The target was thiol reductase thioredoxin.

Target sequence: MRRVTIKNFWSYDSDECNIQIPIIKDLEEIFKGRVVFENINAEENKEEVERYGIKEFPTIIVECNGREKERFIGLTQELFLKKAIERALSECQ

Starting minibinder sequence: NMEEEEVIKEVARLFKEKQGVEPEELLEVFIKMKKFNPDKEELERQLKVAFELILSSEEAEKAAKVFVDFLSNPEKQKELEKVLKEQ

In silico complex, binder last:
């Protein structure tokens, strides 16, 4: 079974993350049941932040079966994320 | 002018090629970004982030300045719309 995951790495120190969260919620509703969304707080998940090499927030990673497909650094508009998710759903084997 | 028009056309082409975004969709995104970022300096920074999806950081910075100028008032925005629709 194919699994597409969106990981939103966010930090208390970034005002842009407050803008990014509603965008993620809209996408979660659009793709309900087809994509897993994870909001990952950087201050509470330093090991994962380091493992993914996250340097800026927000950073959004699109994964297929645990493998990174695309990475978006900084506030990212809904359309670009929606297109990336659609690509991942189409290409995930 | 012609140099700015060419920047707009190239950005539209690259978003379509690399991100699957049609010019009409791109225009709507930029109009929304202007609405949420009335300060030109902040709008420019946000446009640069978006353009880094398809351009180097240096190229994205130059493109962001062009788009801020065109999004700055209704007459220039209509010129942007015209250029994008011709693609």

Nothing was measured in the laboratory: all structures and all effects on binding described here were computational predictions.

The first variant introduced F15L, G20N and M33I into the starting design, which served as the reference until improved upon. Binder Phe15 had packed against target Phe80, Gly20 had formed a backbone hydrogen bond to target Lys83, and Met33 had rested on target Gln77. The result was a large predicted loss of binding. The variant could not be placed reliably on the target, and the loss could not be assigned to any one mutation.

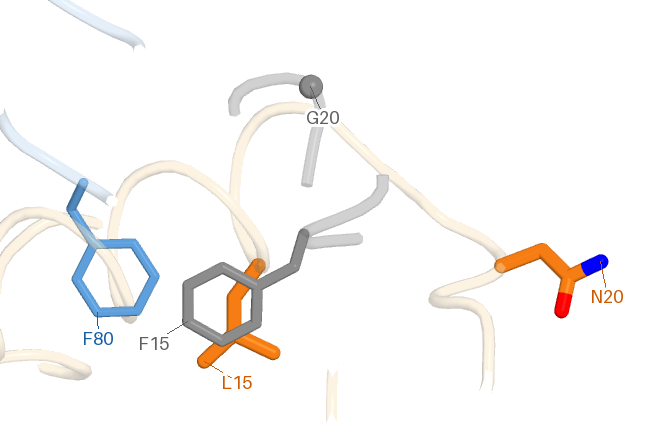
G20N and F15L near target Phe80, with the variant overlaid on the earlier design's pose (old side chains gray, new ones orange, target residues blue). Each close-up shows one of several predicted models, with close polar atoms joined by dashes; the text follows the consensus of the predictions, so the two can differ.

L26Y altered a leucine in binder helix 2 that lay against target Phe80. This mutation was predicted to weaken binding. No dependable bound structure emerged, possibly because the larger, more polar tyrosine did not fit beside the target's aromatic ring.

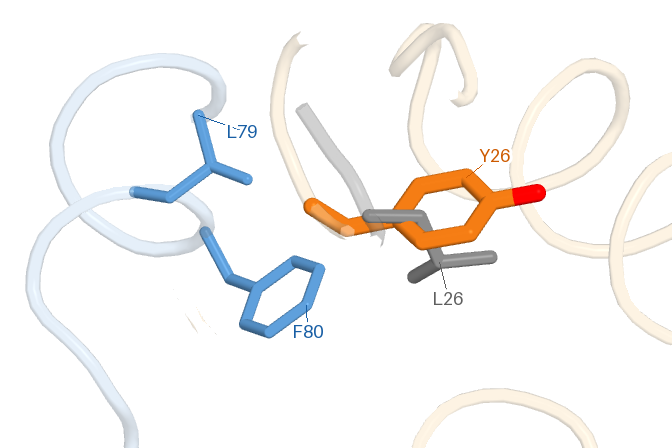
L26Y with target Leu79 and Phe80.

Q46R replaced a glutamine in binder helix 3 that had been hydrogen-bonded to target Glu16. It gave a predicted gain, and the variant became the reference. Arg46 formed a salt bridge with target Glu16 and packed against both that residue and target Leu75. Arginine probably suited the site because its positive tip complemented the carboxylate while its long stem covered nearby nonpolar surface.

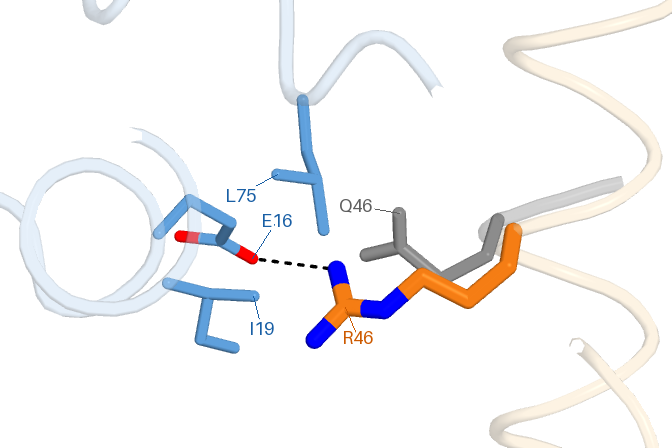
Q46R with target Glu16, Ile19 and Leu75.

V29E changed a valine in binder helix 2 that contacted target Gln77, Leu79 and Phe80. A predicted loss followed. Glu29 kept the first two contacts but no longer reached target Phe80, which binder Ala50 now met, and binder Val49 came away from target Gly74. Placing a charge beside hydrophobic side chains likely carried a cost, since a carboxylate gives up its surrounding water reluctantly.

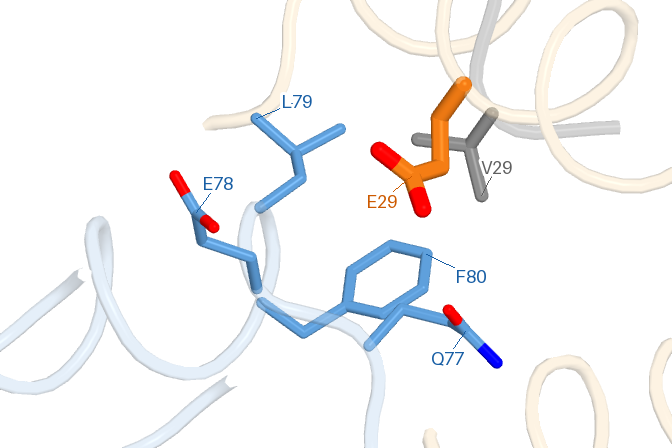
V29E with target Gln77, Glu78, Leu79 and Phe80.

In binder helix 1, Q19F replaced a glutamine that engaged target Arg87 through both backbone and side-chain hydrogen bonding. Binding was predicted to weaken sharply. The position of the binder on the target became uncertain. Phenylalanine lacks the hydrogen-bonding amide, and its rigid ring may have been hard to accommodate where a flexible side chain had been.

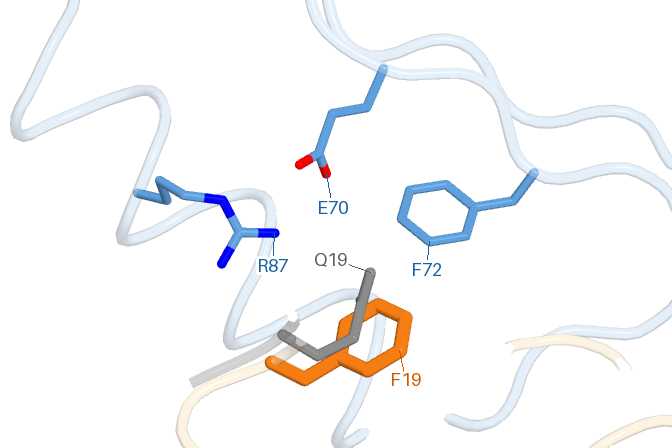
Q19F with target Glu70, Phe72 and Arg87.

R46P substituted proline for the binder arginine that paired with target Glu16 and leaned on target Leu75. The predicted loss was large. Pro46 made no persistent contact with the target, and binder Val49 left target Gly74, although binder Ala50 gained contact with target Phe80. Removal of the salt bridge was probably compounded by distortion of helix 3, because proline cannot donate a helical backbone hydrogen bond.

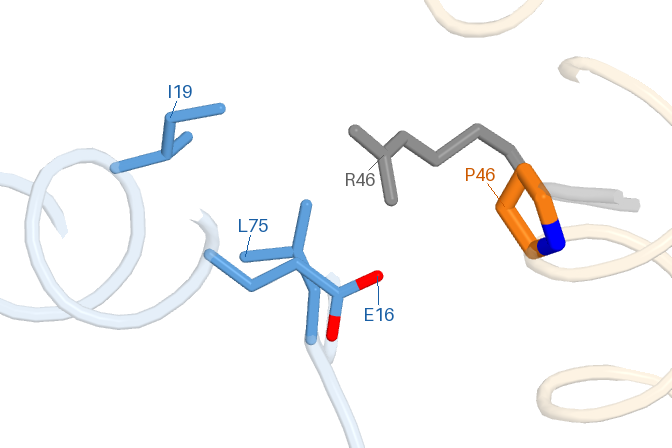
R46P with target Glu16, Ile19 and Leu75.

The next variant combined M2E, A50V and A63T. Of these binder residues, Ala50 in helix 3 grazed target Phe80, whereas Met2 and Ala63 had no consistent target contact. The combination was predicted to strengthen binding, and all three mutations joined Q46R in the reference. Val50 packed against target Phe80, while Glu2 and Thr63 stayed out of contact. Better filling of the space beside the ring was the most plausible explanation, although A50V was not tested alone.

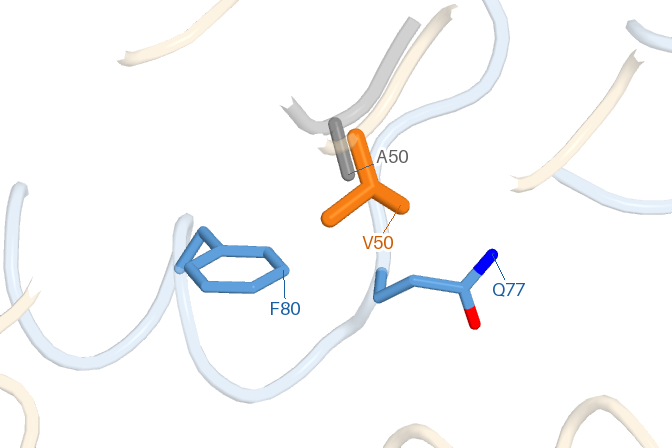
A50V with target Gln77 and Phe80.

L53Y exchanged a leucine in binder helix 3 that sat against target Phe72 and Phe80. It produced a large predicted loss. Tyr53 still touched both rings, but binder Arg46 lost its packing with target Leu75, as did binder Val49 with target Gly74. The bulkier side chain may have kept its own contacts at the price of displacing the rest of the helix.

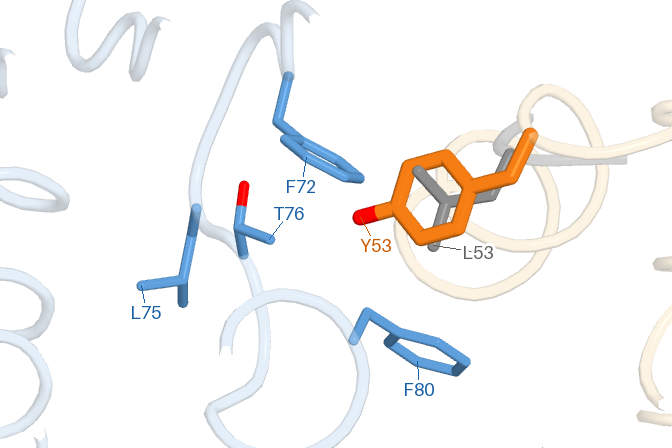
L53Y with target Phe72, Leu75, Thr76 and Phe80.

Q19R, V29E and I31K were introduced together. Binder Gln19 had a backbone hydrogen bond to target Arg87, Val29 lay against target Gln77, Leu79 and Phe80, and Ile31 had no regular partner on the target. Predicted binding was essentially unchanged, and the reference was retained. Arg19 preserved the backbone bond and added a salt bridge to target Glu70, but also brought its positive charge close to target Arg87. Glu29 kept the valine's contacts, and Lys31 made none. Favorable and unfavorable charge effects may have canceled.

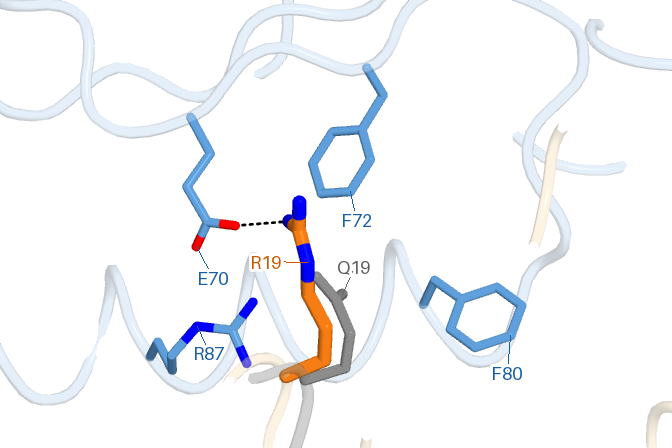
Q19R with target Glu70, Phe72, Phe80 and Arg87.

Another variant carried V49E, L71S and L80F. Binder Val49 had rested on target Gly74, while binder Leu71 and Leu80, in helices 4 and 5, made no lasting target contact. Binding was predicted to be much weaker. Glu49 lost the glycine contact and lay near the like-charged target Glu16. Binder Leu26 also parted from target Phe80, although binder Arg46 gained packing against target Glu16. Charge repulsion was a likely contributor, but the other mutations could have disturbed the binder's own fold.

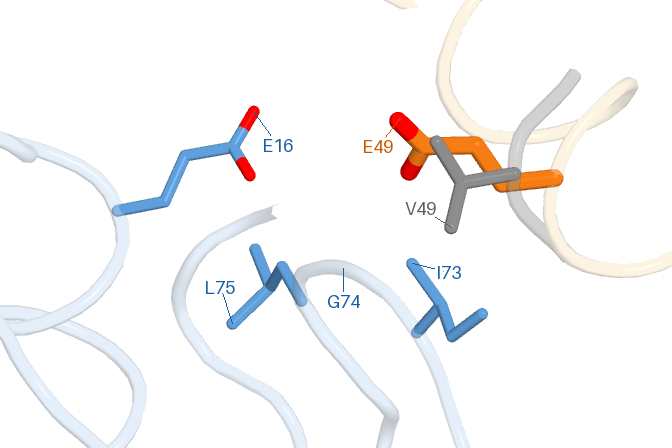
V49E with target Glu16, Ile73, Gly74 and Leu75.

V50G replaced the binder valine in helix 3 that abutted target Phe80. A large predicted loss resulted, with no well-defined binding mode. Glycine presumably left a gap beside the ring and made the helix more flexible, consistent with a useful role for the valine side chain.

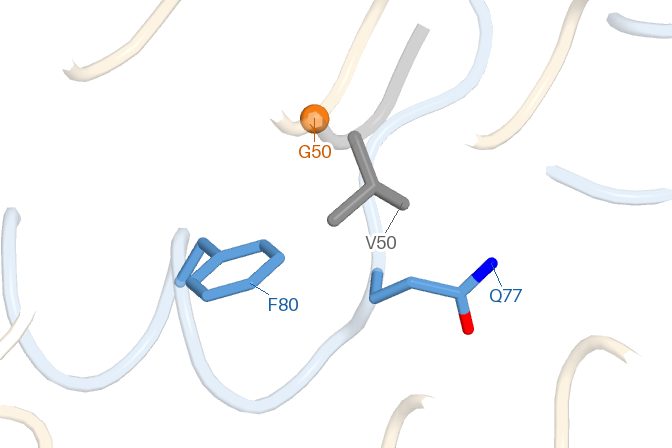
V50G with target Gln77 and Phe80.

At the neighboring binder position, V49P changed the valine that covered target Gly74. This was predicted to weaken binding. Pro49 only brushed target Leu75. Because glycine has no side chain, valine could approach that target loop closely, whereas proline probably matched the surface less well and strained the binder helix.

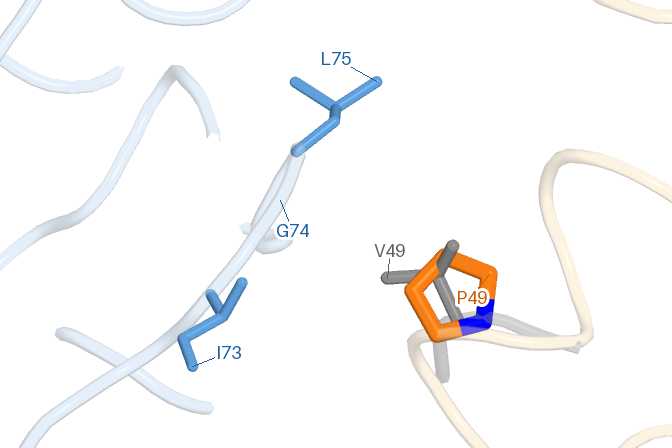
V49P with target Ile73, Gly74 and Leu75.

F15W enlarged the aromatic residue in binder helix 1 that met target Phe80. The mutation was predicted to weaken binding greatly, and the complex could not be modeled with confidence. Aromatic character alone was apparently insufficient, and the larger indole may have exceeded the space available to phenylalanine.

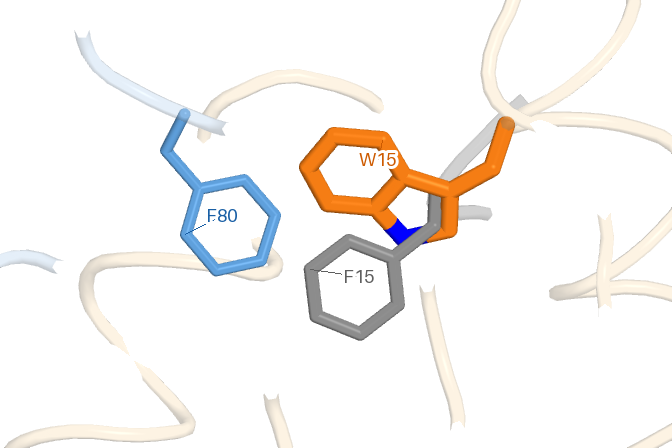
F15W with target Phe80.

V21L, V29S and R45Y were then combined. Binder Val21, in a loop, had touched target Leu79 and Phe80; binder Val29 had touched the same pair and target Gln77; and binder Arg45 had formed a salt bridge with target Glu16. The variant showed a large predicted loss and had no reliable bound arrangement. Crowding in the loop, reduced hydrophobic packing and removal of a charge pair were all possible causes, which this variant did not separate.

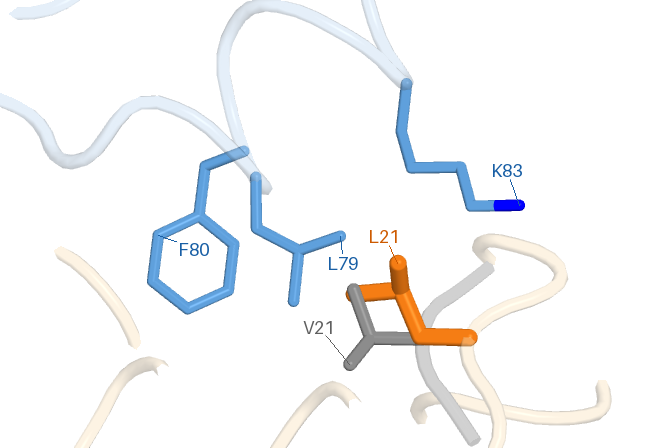
V21L with target Leu79, Phe80 and Lys83.

R46Q restored the starting glutamine in place of the binder arginine that bridged to target Glu16 and contacted target Leu75. The reversion brought a predicted loss. Gln46 made only glancing contact with target Leu75 and Gln77, and binder Leu26 no longer packed against target Phe80. Together with the earlier forward mutation, this supported a preference for a long, positively charged side chain at this position.

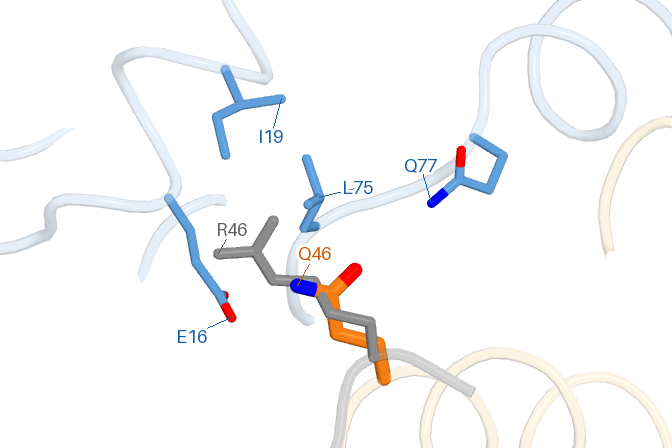
R46Q with target Glu16, Ile19, Leu75 and Gln77.

A further variant contained E10L, Q19M and V29E. Binder Glu10 had no sustained target contact, Gln19 made its backbone hydrogen bond to target Arg87, and Val29 packed against target Gln77, Leu79 and Phe80. Together the mutations were predicted to weaken binding. Met19 kept the backbone bond and added packing against target Phe72 and Phe80, Glu29 retained the valine's partners, and Leu10 remained out of contact. The contacts alone did not explain the loss, although the charge on Glu29 may again have been costly.

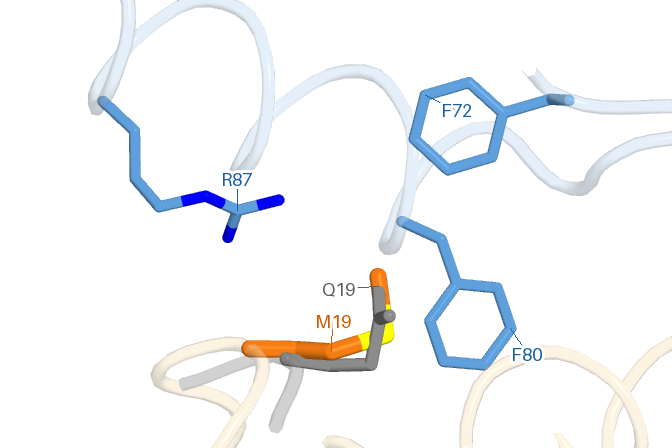
Q19M with target Phe72, Phe80 and Arg87.

V29G removed the binder side chain that spanned target Gln77, Leu79 and Phe80. The predicted loss was severe, and the binder had no clear placement on the target. Glycine offered none of the packing that even glutamate had preserved, and it may also have loosened helix 2.

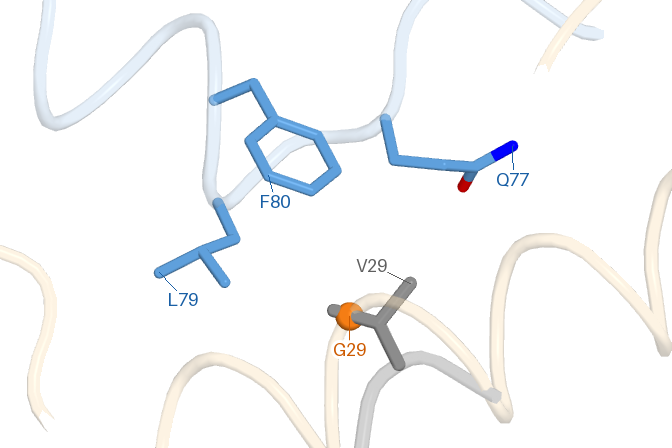
V29G with target Gln77, Leu79 and Phe80.

E42I replaced a glutamate in binder helix 3 that had no stable contact with the target. It was predicted to strengthen binding and was carried into the reference. Ile42 likewise made no stable contact, so direct interactions did not account for the gain. One possibility was that removing a negative charge near binder Arg45 and Arg46 favored their pairing with target Glu16.

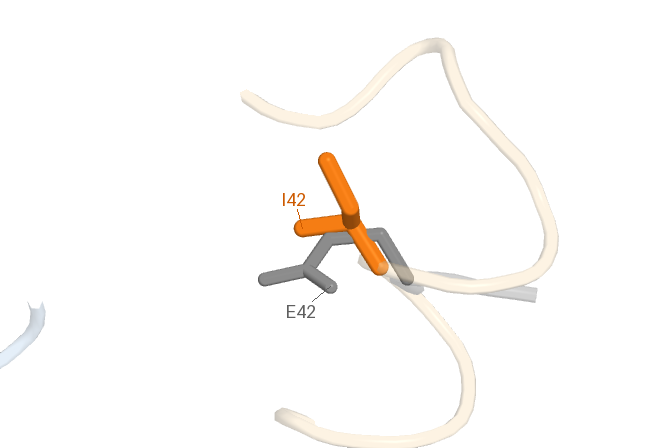
E42I, with no target residue close enough to be drawn.

This variant was the best design overall. It carried M2E, E42I, Q46R, A50V and A63T, showed a large predicted gain over the starting design, and had a confidently modeled interface.

Final sequence: NEEEEEVIKEVARLFKEKQGVEPEELLEVFIKMKKFNPDKEILERRLKVVFELILSSEEAEKTAKVFVDFLSNPEKQKELEKVLKEQ

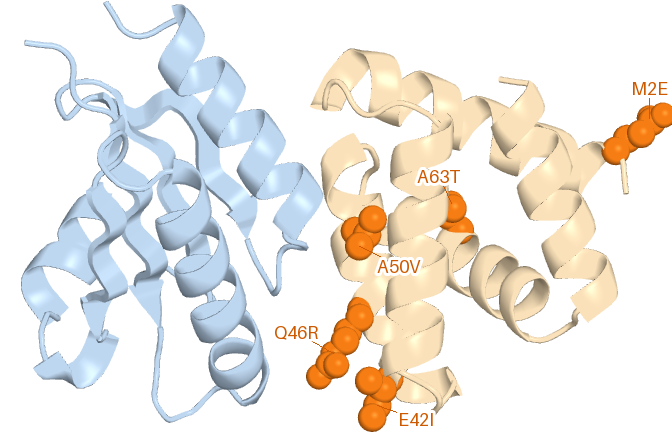
The whole final complex, with the target in pale blue, the binder in pale orange and side chains that differ from the start as orange spheres.

Overall, the predictions favored a binder that surrounded target Phe80 with closely fitting hydrophobic side chains. In the final design these were binder Phe15, Val21, Val29, Val50 and Leu53, with Val21 and Val29 also covering target Leu79 and Leu53 reaching target Phe72. Binder Val49 and Met33 extended the packing to target loop residues Gly74 and Gln77, respectively. Complementary charges bordered this patch: binder Arg45 and Arg46 paired with target Glu16, and binder Glu25, which was never varied, paired with target Lys83. Of these, Arg46 had the most direct support. Binder Gln19 and Gly20 added backbone hydrogen bonds to target Arg87 and Lys83, respectively.

The predictions disfavored bulkier aromatic replacements at binder positions 15, 19, 26 and 53, glycine at 29 and 50, and proline at 46 and 49. Glutamate was unfavorable on its own at binder position 29, and probably also at 49, near target Glu16. The preferred surface was a snug nonpolar patch on intact helices, flanked by positive charge facing target Glu16.